Nanobody mutations at a helix of an Actinospica MGMT family protein

The starting design was a nanobody (VHH) of 115 residues, modelled against an MGMT family protein from Actinospica, or possibly one domain of it. All structures and changes in binding described here came from computation, not experiment.

Target sequence: MTGSTSRPHVAPYVERVLALVRRIPPAKVMTYGDIAEFLEQGTARQVGAAMSGYGSTVPWWRVVNASGRLPENLRGEAAAHYLAEGTPFDLVGERVRLPRCRWDGSA

Starting design: QVQLQESGGGLVQPGGSLRLSCAASGSDFSRYNMGWYRQPPGKQREWVATIGSGGQMFYADSVKGRFAISRDNAKNTVYLQMNDLKPEDTAVYYCNAFNAAEQSWGQGTQVTVSS

Folding the sequences together gives this model.
């Protein structure tokens, strides 16, 4: 028996991504690239992989691609979250209005 | 705070249809987004559909093409038309009303799809 009592197999990088996502305020979003830039580590693709594998426990709808979209299968549920939080959302394009809701990481 | 009451649940055979209603009172219904969630036996509540205060409609993949959400602001009512029902649609269906400030839930209505 080891002294470590918790063993989720989560790489330190993935945990940094998830921790940042938990900090994104309601009605604000970051792109995958914004997260990589803020952490000064990784790429948009690596952030996307982290979200795909481990994102279910964080406000995943607040992380979008450069056009303000999520994968197609998630857009309906994400829209319900955007309506609840007041996130600016373009119904026709099924995307958040990034200039209106992009979070820069400041408190 | 808005108060919600669901109706229209029942027992239906596979392939059948039901129309759920959710009547709202106590606040200006037209300013709320409305949603349907369901809780299958022994499982956690899951999202089904949402209709925004502006009329925009969103559906879970499992119900697209079979369910249709609508609202009648004059009657303060949201509807869920459920067609081509399957045993996996068996659940308690909950209506919810929400905006940026608050969220309210109905008491639920049972839908059972069984031969």
């Amino acid at each position: 028996m080891t002294g470590s009592t918790s063993r989720p197999h989560v790489a330190p990088y993935v945990e940094r991504v998830l921790a940042l996502v938990r900090r994104i305020p309601p009605a604000k979003v970051m792109t995958y690239g914004d997260i990589a830039e803020f952490l000064e580590q990784g790429t948009a693709r690596q952030v996307g992989a982290a979200m795909s594998g481990y994102g279910s426990t964080v406000p995943w709808w607040r992380v979008v691609n450069a056009s303000g979209r999520l994968p197609e299968n998630l857009r309906g549920e994400a829209a319900a979250h955007y309506l609840a939080e007041g996130t600016p959302f373009d119904l026709v394009g099924e995307r958040v209005r990034l200039p209106r809701c992009r979070w820069d990481g400041s408190a | 705070q808005v108060q919600l009451q669901e109706s229209g649940g029942g027992l239906v055979q596979p392939g059948g249809s039901l129309r759920l209603s959710c009547a709202a009172s106590g606040s200006d219904f037209s300013r709320y987004n409305m949603g349907w969630y369901r809780q299958p036996p022994g499982k956690q509540r899951e999202w089904v559909a949402t209709i925004g205060s502006g009329g925009q409609m969103f559906y879970a993949d499992s119900v697209k093409g079979r369910f249709a959400i609508s609202r009648d602001n004059a009657k303060n009512t949201v509807y869920l038309q459920m067609n081509d029902l399957k045993p996996e649609d068996t659940a308690v269906y909950y209506c919810n009303a929400f905006n940026a400030a608050e969220q309210s839930w109905g008491q639920g209505t049972q839908v059972t799809v069984s031969s």

Residues are numbered sequentially along each chain, not by an antibody convention. The nanobody sat across a target helix, with framework residue W47 against target G76 and E77, and N33 of CDR1 against target L83. In CDR2, T50 met target A80, Q56 met L91, and F58 spread over G76, A79, L83 and L91. F98 of CDR3 rested on target L83 and A84. This design was the first lead, and each step mutated the current lead, the best design up to that point.

Step 1. With F58A and A100S together, predicted affinity fell. F58 had covered target G76, A79, L83 and L91, whereas A100 in CDR3 only grazed A84 and E85. The variant could not be placed reliably on the target. Removing the ring may have cost nonpolar contact, but the two mutations were not separated.

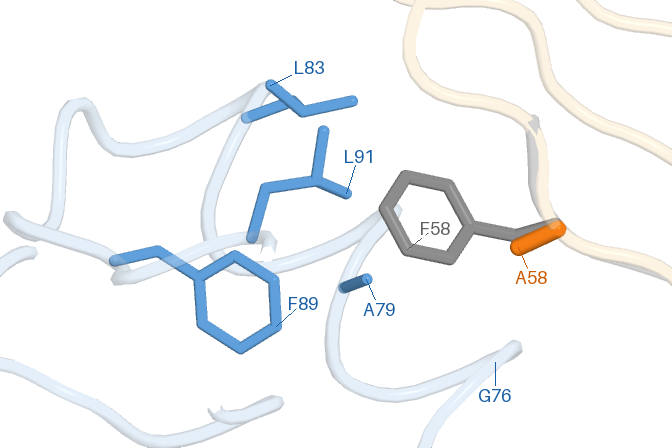
F58A overlaid on the earlier pose near target G76, A79, L83, F89 and L91, with the old side chain gray, the new one orange and target residues blue. Here and below, any dashes link polar atoms that lie close in one sampled model; the description keeps to bonds found in a majority of the models.

Step 2. F98Y was inferior by the score. The phenylalanine had lain against target L83 and A84, and the tyrosine variant had no dependable pose. The added hydroxyl may have lacked room or a polar partner on that nonpolar surface.

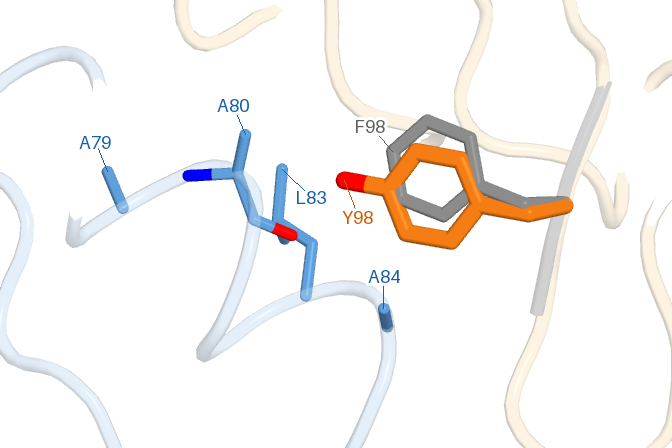
F98Y overlaid on the earlier pose near target A79, A80, L83 and A84.

Step 3. F98L and E102D, both in CDR3, raised predicted affinity greatly, and the pair was carried forward. L98 met target H81 and A84 instead of L83 and A84, and binder F58 gained contact with target E94. Position 102 made no lasting contact with either side chain. A better fit of the smaller leucine against the helix was a plausible cause, although neither mutation was tested alone.

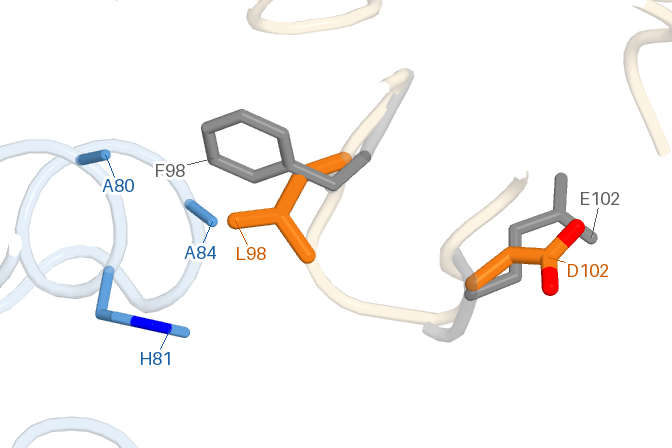
F98L and E102D, with the old binder overlaid on the new pose near target A80, H81 and A84.

Step 4. The combination of F58Y and A100T was much less likely to bind, by the model. In the current lead, F58 lay against target G76, A79, F89 and E94, and A100 brushed A84. Both replacements added a hydroxyl and some bulk, but with no reliable pose, neither could be singled out.

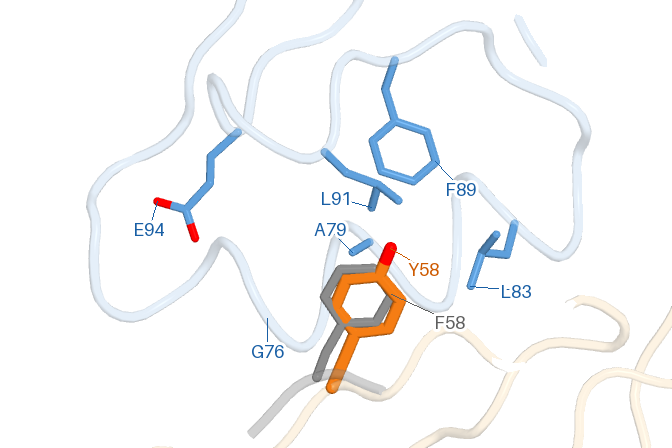
F58Y near target G76, A79, L83, F89, L91 and E94.

Step 5. For F58V, predicted affinity was lower. Where the ring had reached target G76, A79, F89 and E94, valine only skimmed G76, A79 and L91. In this background, the shorter side chain apparently gave up useful contact.

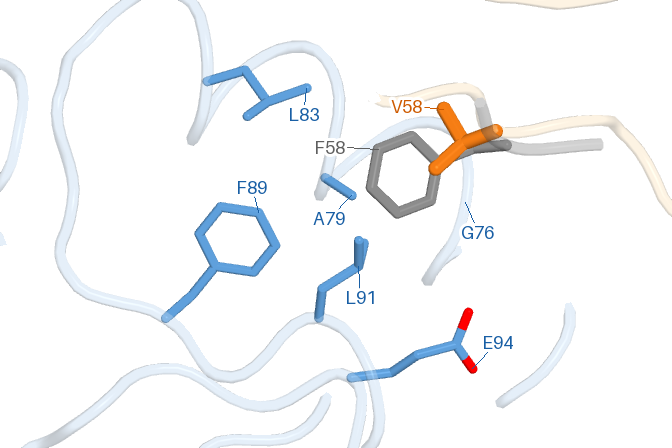
F58V near target G76, A79, L83, F89, L91 and E94.

Step 6. M57A, in CDR2, made predicted affinity fall sharply. Neither methionine nor alanine kept in touch with the target, but the neighbouring binder residue F58 lost target F89 and E94. This suggested an indirect role for M57, perhaps in supporting the shape of CDR2.

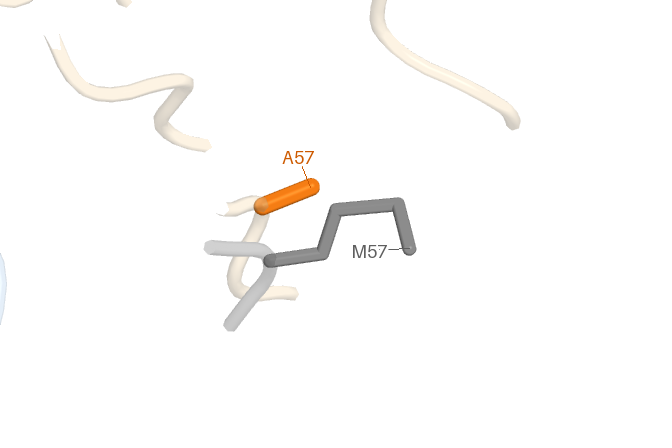
M57A, with no target residue close enough to be drawn.

Step 7. N33D with L98F was far inferior by the score. N33 had lightly touched target A80, L83 and A84, and L98 had rested on H81 and A84; the variant had no trustworthy pose. A charge beside nonpolar residues, the return of the larger ring, or both could have been responsible.

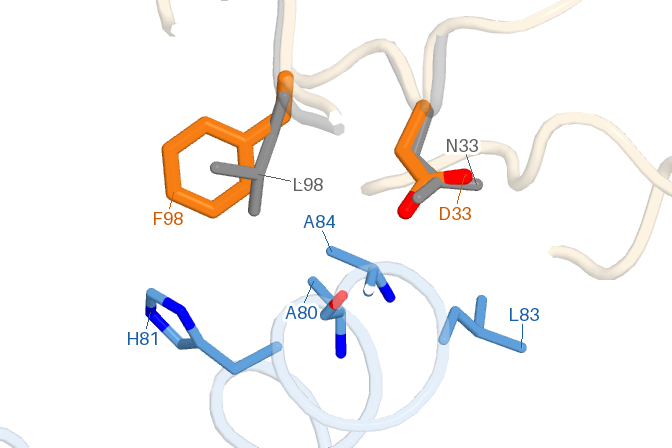
N33D and L98F overlaid on the earlier pose near target A80, H81, L83 and A84.

Step 8. Predicted affinity rose with N33V, which joined the current lead. Valine sat firmly on target A80, L83 and A84, which asparagine had only grazed, so a compact nonpolar group seemed to suit this patch better than an amide. Elsewhere, binder framework residue Y37 gained contact with target E77, while F58 lost F89 and E94.

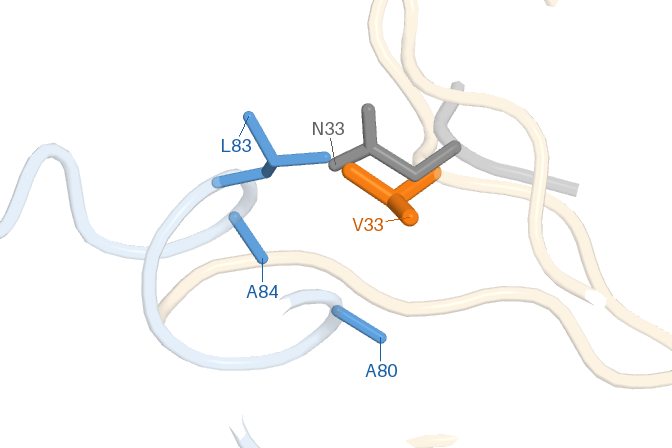
N33V near target A80, L83 and A84.

Step 9. F58V, now in the presence of V33, was superior by the score and was kept. The ring had been lying on target A79, L83 and L91, whereas valine touched only G76. Those contacts alone did not explain the gain. The same mutation had lowered predicted affinity in step 5, so N33V may have shifted the fit enough to make the ring dispensable. A mutation's value depended on its background.

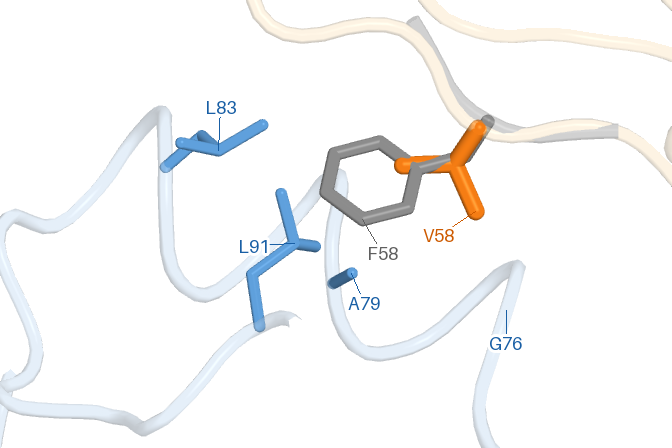
F58V near target G76, A79, L83 and L91.

Step 10. V58H gave a much lower predicted affinity. Valine had sat against target G76, and the model found no convincing placement for the histidine variant. A larger, polar ring may have been hard to accommodate so close to the helix backbone.

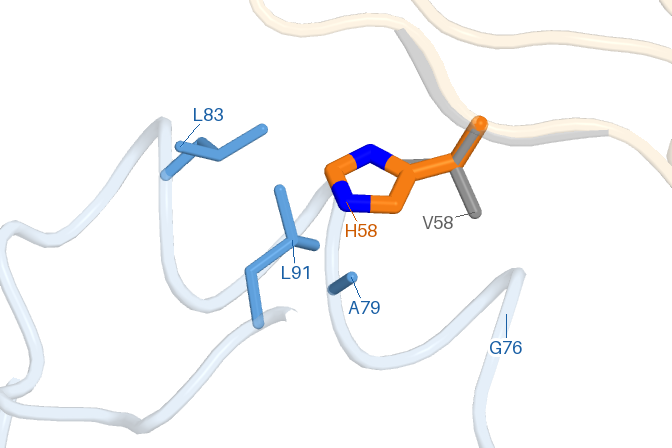
V58H overlaid on the earlier pose near target G76, A79, L83 and L91.

Step 11. By the model, V33I was less likely to bind. Isoleucine touched the same target residues as valine, A80, L83 and A84, so the contacts gave no clear reason. Its extra carbon may have crowded a space that valine already filled.

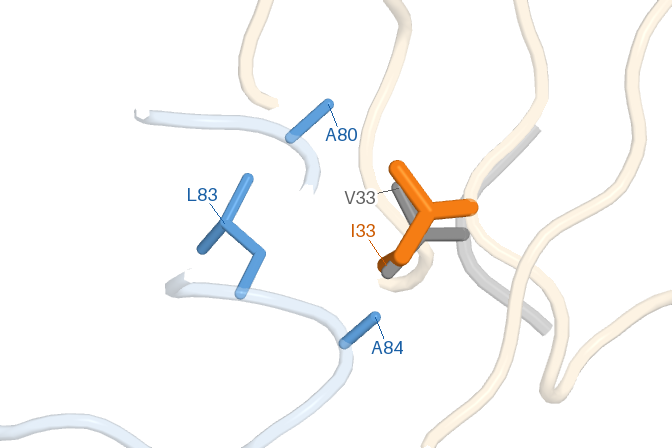
V33I near target A80, L83 and A84.

Step 12. With T50Y, predicted affinity fell steeply. Both threonine and tyrosine rested on target A80, so the much larger side chain gained no new partner. It probably fitted poorly where CDR2 approached the helix closely.

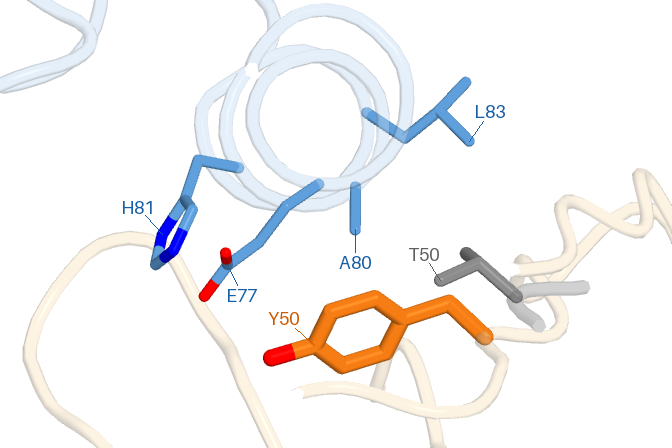
T50Y near target E77, A80, H81 and L83.

Step 13. A100P was inferior by the score. In the current lead, the backbone of A100 formed a hydrogen bond with the backbone of target A84. Proline still touched A84 but lost the bond. Its lack of an amide hydrogen and its restricted backbone could both have contributed.

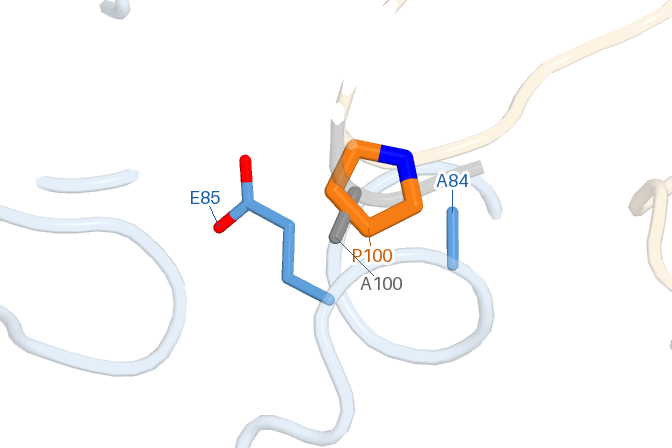
A100P near target A84 and E85.

Step 14. Predicted affinity was lower for A100F. The ring reached target E85 and the loop residue P26, but the backbone hydrogen bond to A84 disappeared. The new contacts apparently did not make up for the altered fit of CDR3.

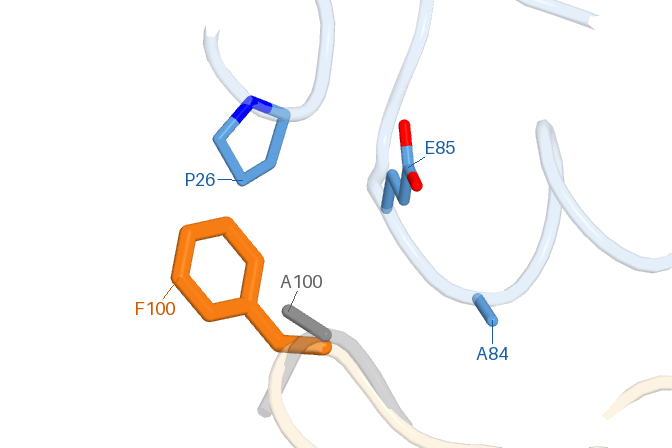
A100F near target P26, A84 and E85.

Step 15. L98R was far less likely to bind, by the model. Leucine had fitted against target A80, H81 and A84; arginine kept A84 and formed a hydrogen bond to H81. However, binder V33 lost target A80, and binder Y37 lost both its packing and its hydrogen bond with target E77. The long, charged side chain seemed to gain one bond at the expense of the surrounding interface.

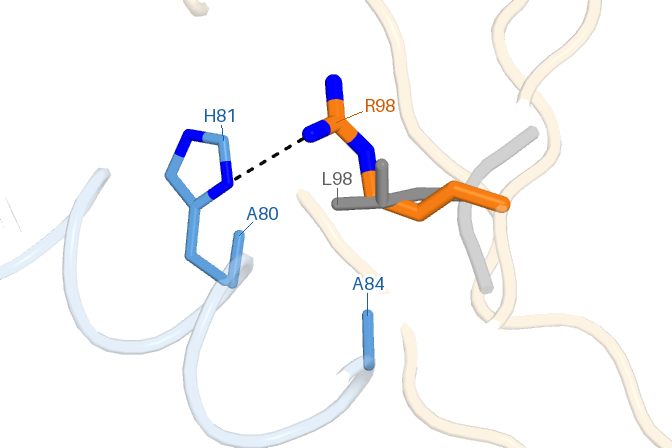
L98R near target A80, H81 and A84.

Step 16. Q56E and A100V together left predicted affinity essentially unchanged, and the current lead was retained. Q56 had touched target L83 and L91, while E56 kept only L83. V100 exchanged the backbone bond with target A84 for contact with P26 and E85. The mutations could have been neutral or could have offset each other, but that bond was evidently not indispensable in the model.

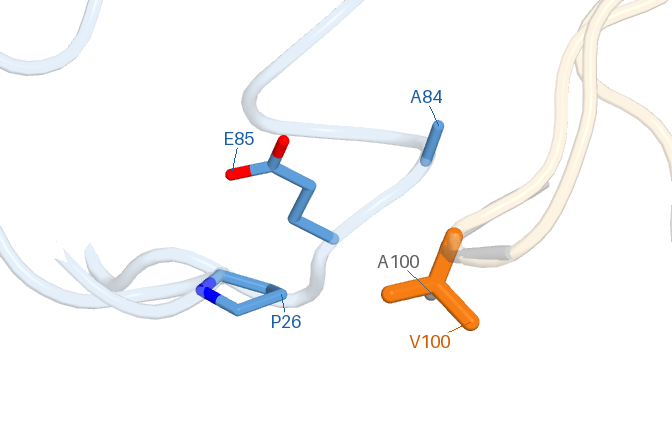
A100V near target P26, A84 and E85.

Step 17. V33L lowered predicted affinity substantially. Valine had nestled against target A80, L83 and A84, while the leucine variant had no reliable pose. Taken with V33I, this suggested that nonpolar character was not enough here, and that size and branching also mattered.

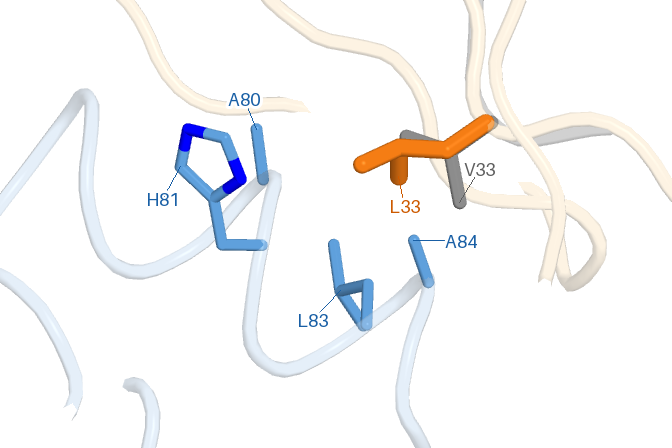
V33L overlaid on the earlier pose near target A80, H81, L83 and A84.

The best design overall was the one from step 9, carrying N33V, F58V, F98L and E102D. Its predicted affinity was far higher than that of the starting design, and its interface was modelled with confidence.

Final design: QVQLQESGGGLVQPGGSLRLSCAASGSDFSRYVMGWYRQPPGKQREWVATIGSGGQMVYADSVKGRFAISRDNAKNTVYLQMNDLKPEDTAVYYCNALNAADQSWGQGTQVTVSS

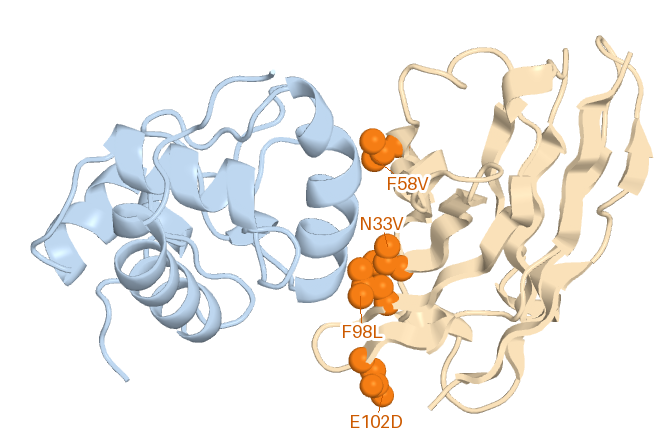
The whole final complex, with the target pale blue, the binder pale orange and the side chains that differ from the start as orange spheres.

The predictions favored a binder that fitted closely along the target helix from G76 to E85. Its alanine-rich face was best met by modest side chains: binder V33 on target A80, L83 and A84, L98 on A80, H81 and A84, and T50 on A80. Valine at position 58, against target G76, was preferred only once V33 was present. Around this centre, binder W47 covered target G76 and E77, Y37 hydrogen-bonded to E77, Q56 lay on L83 and L91, and A100 made a backbone bond to A84. Binder M57 was worth keeping despite making no steady contact.

The predictions argued against anything larger than valine among the residues tried at binder position 33, tyrosine at 50, histidine at 58, tyrosine or arginine at 98, and proline or phenylalanine at 100. Overall, they favored compact, mostly nonpolar side chains at the centre of the interface, with hydrogen bonds at its edges.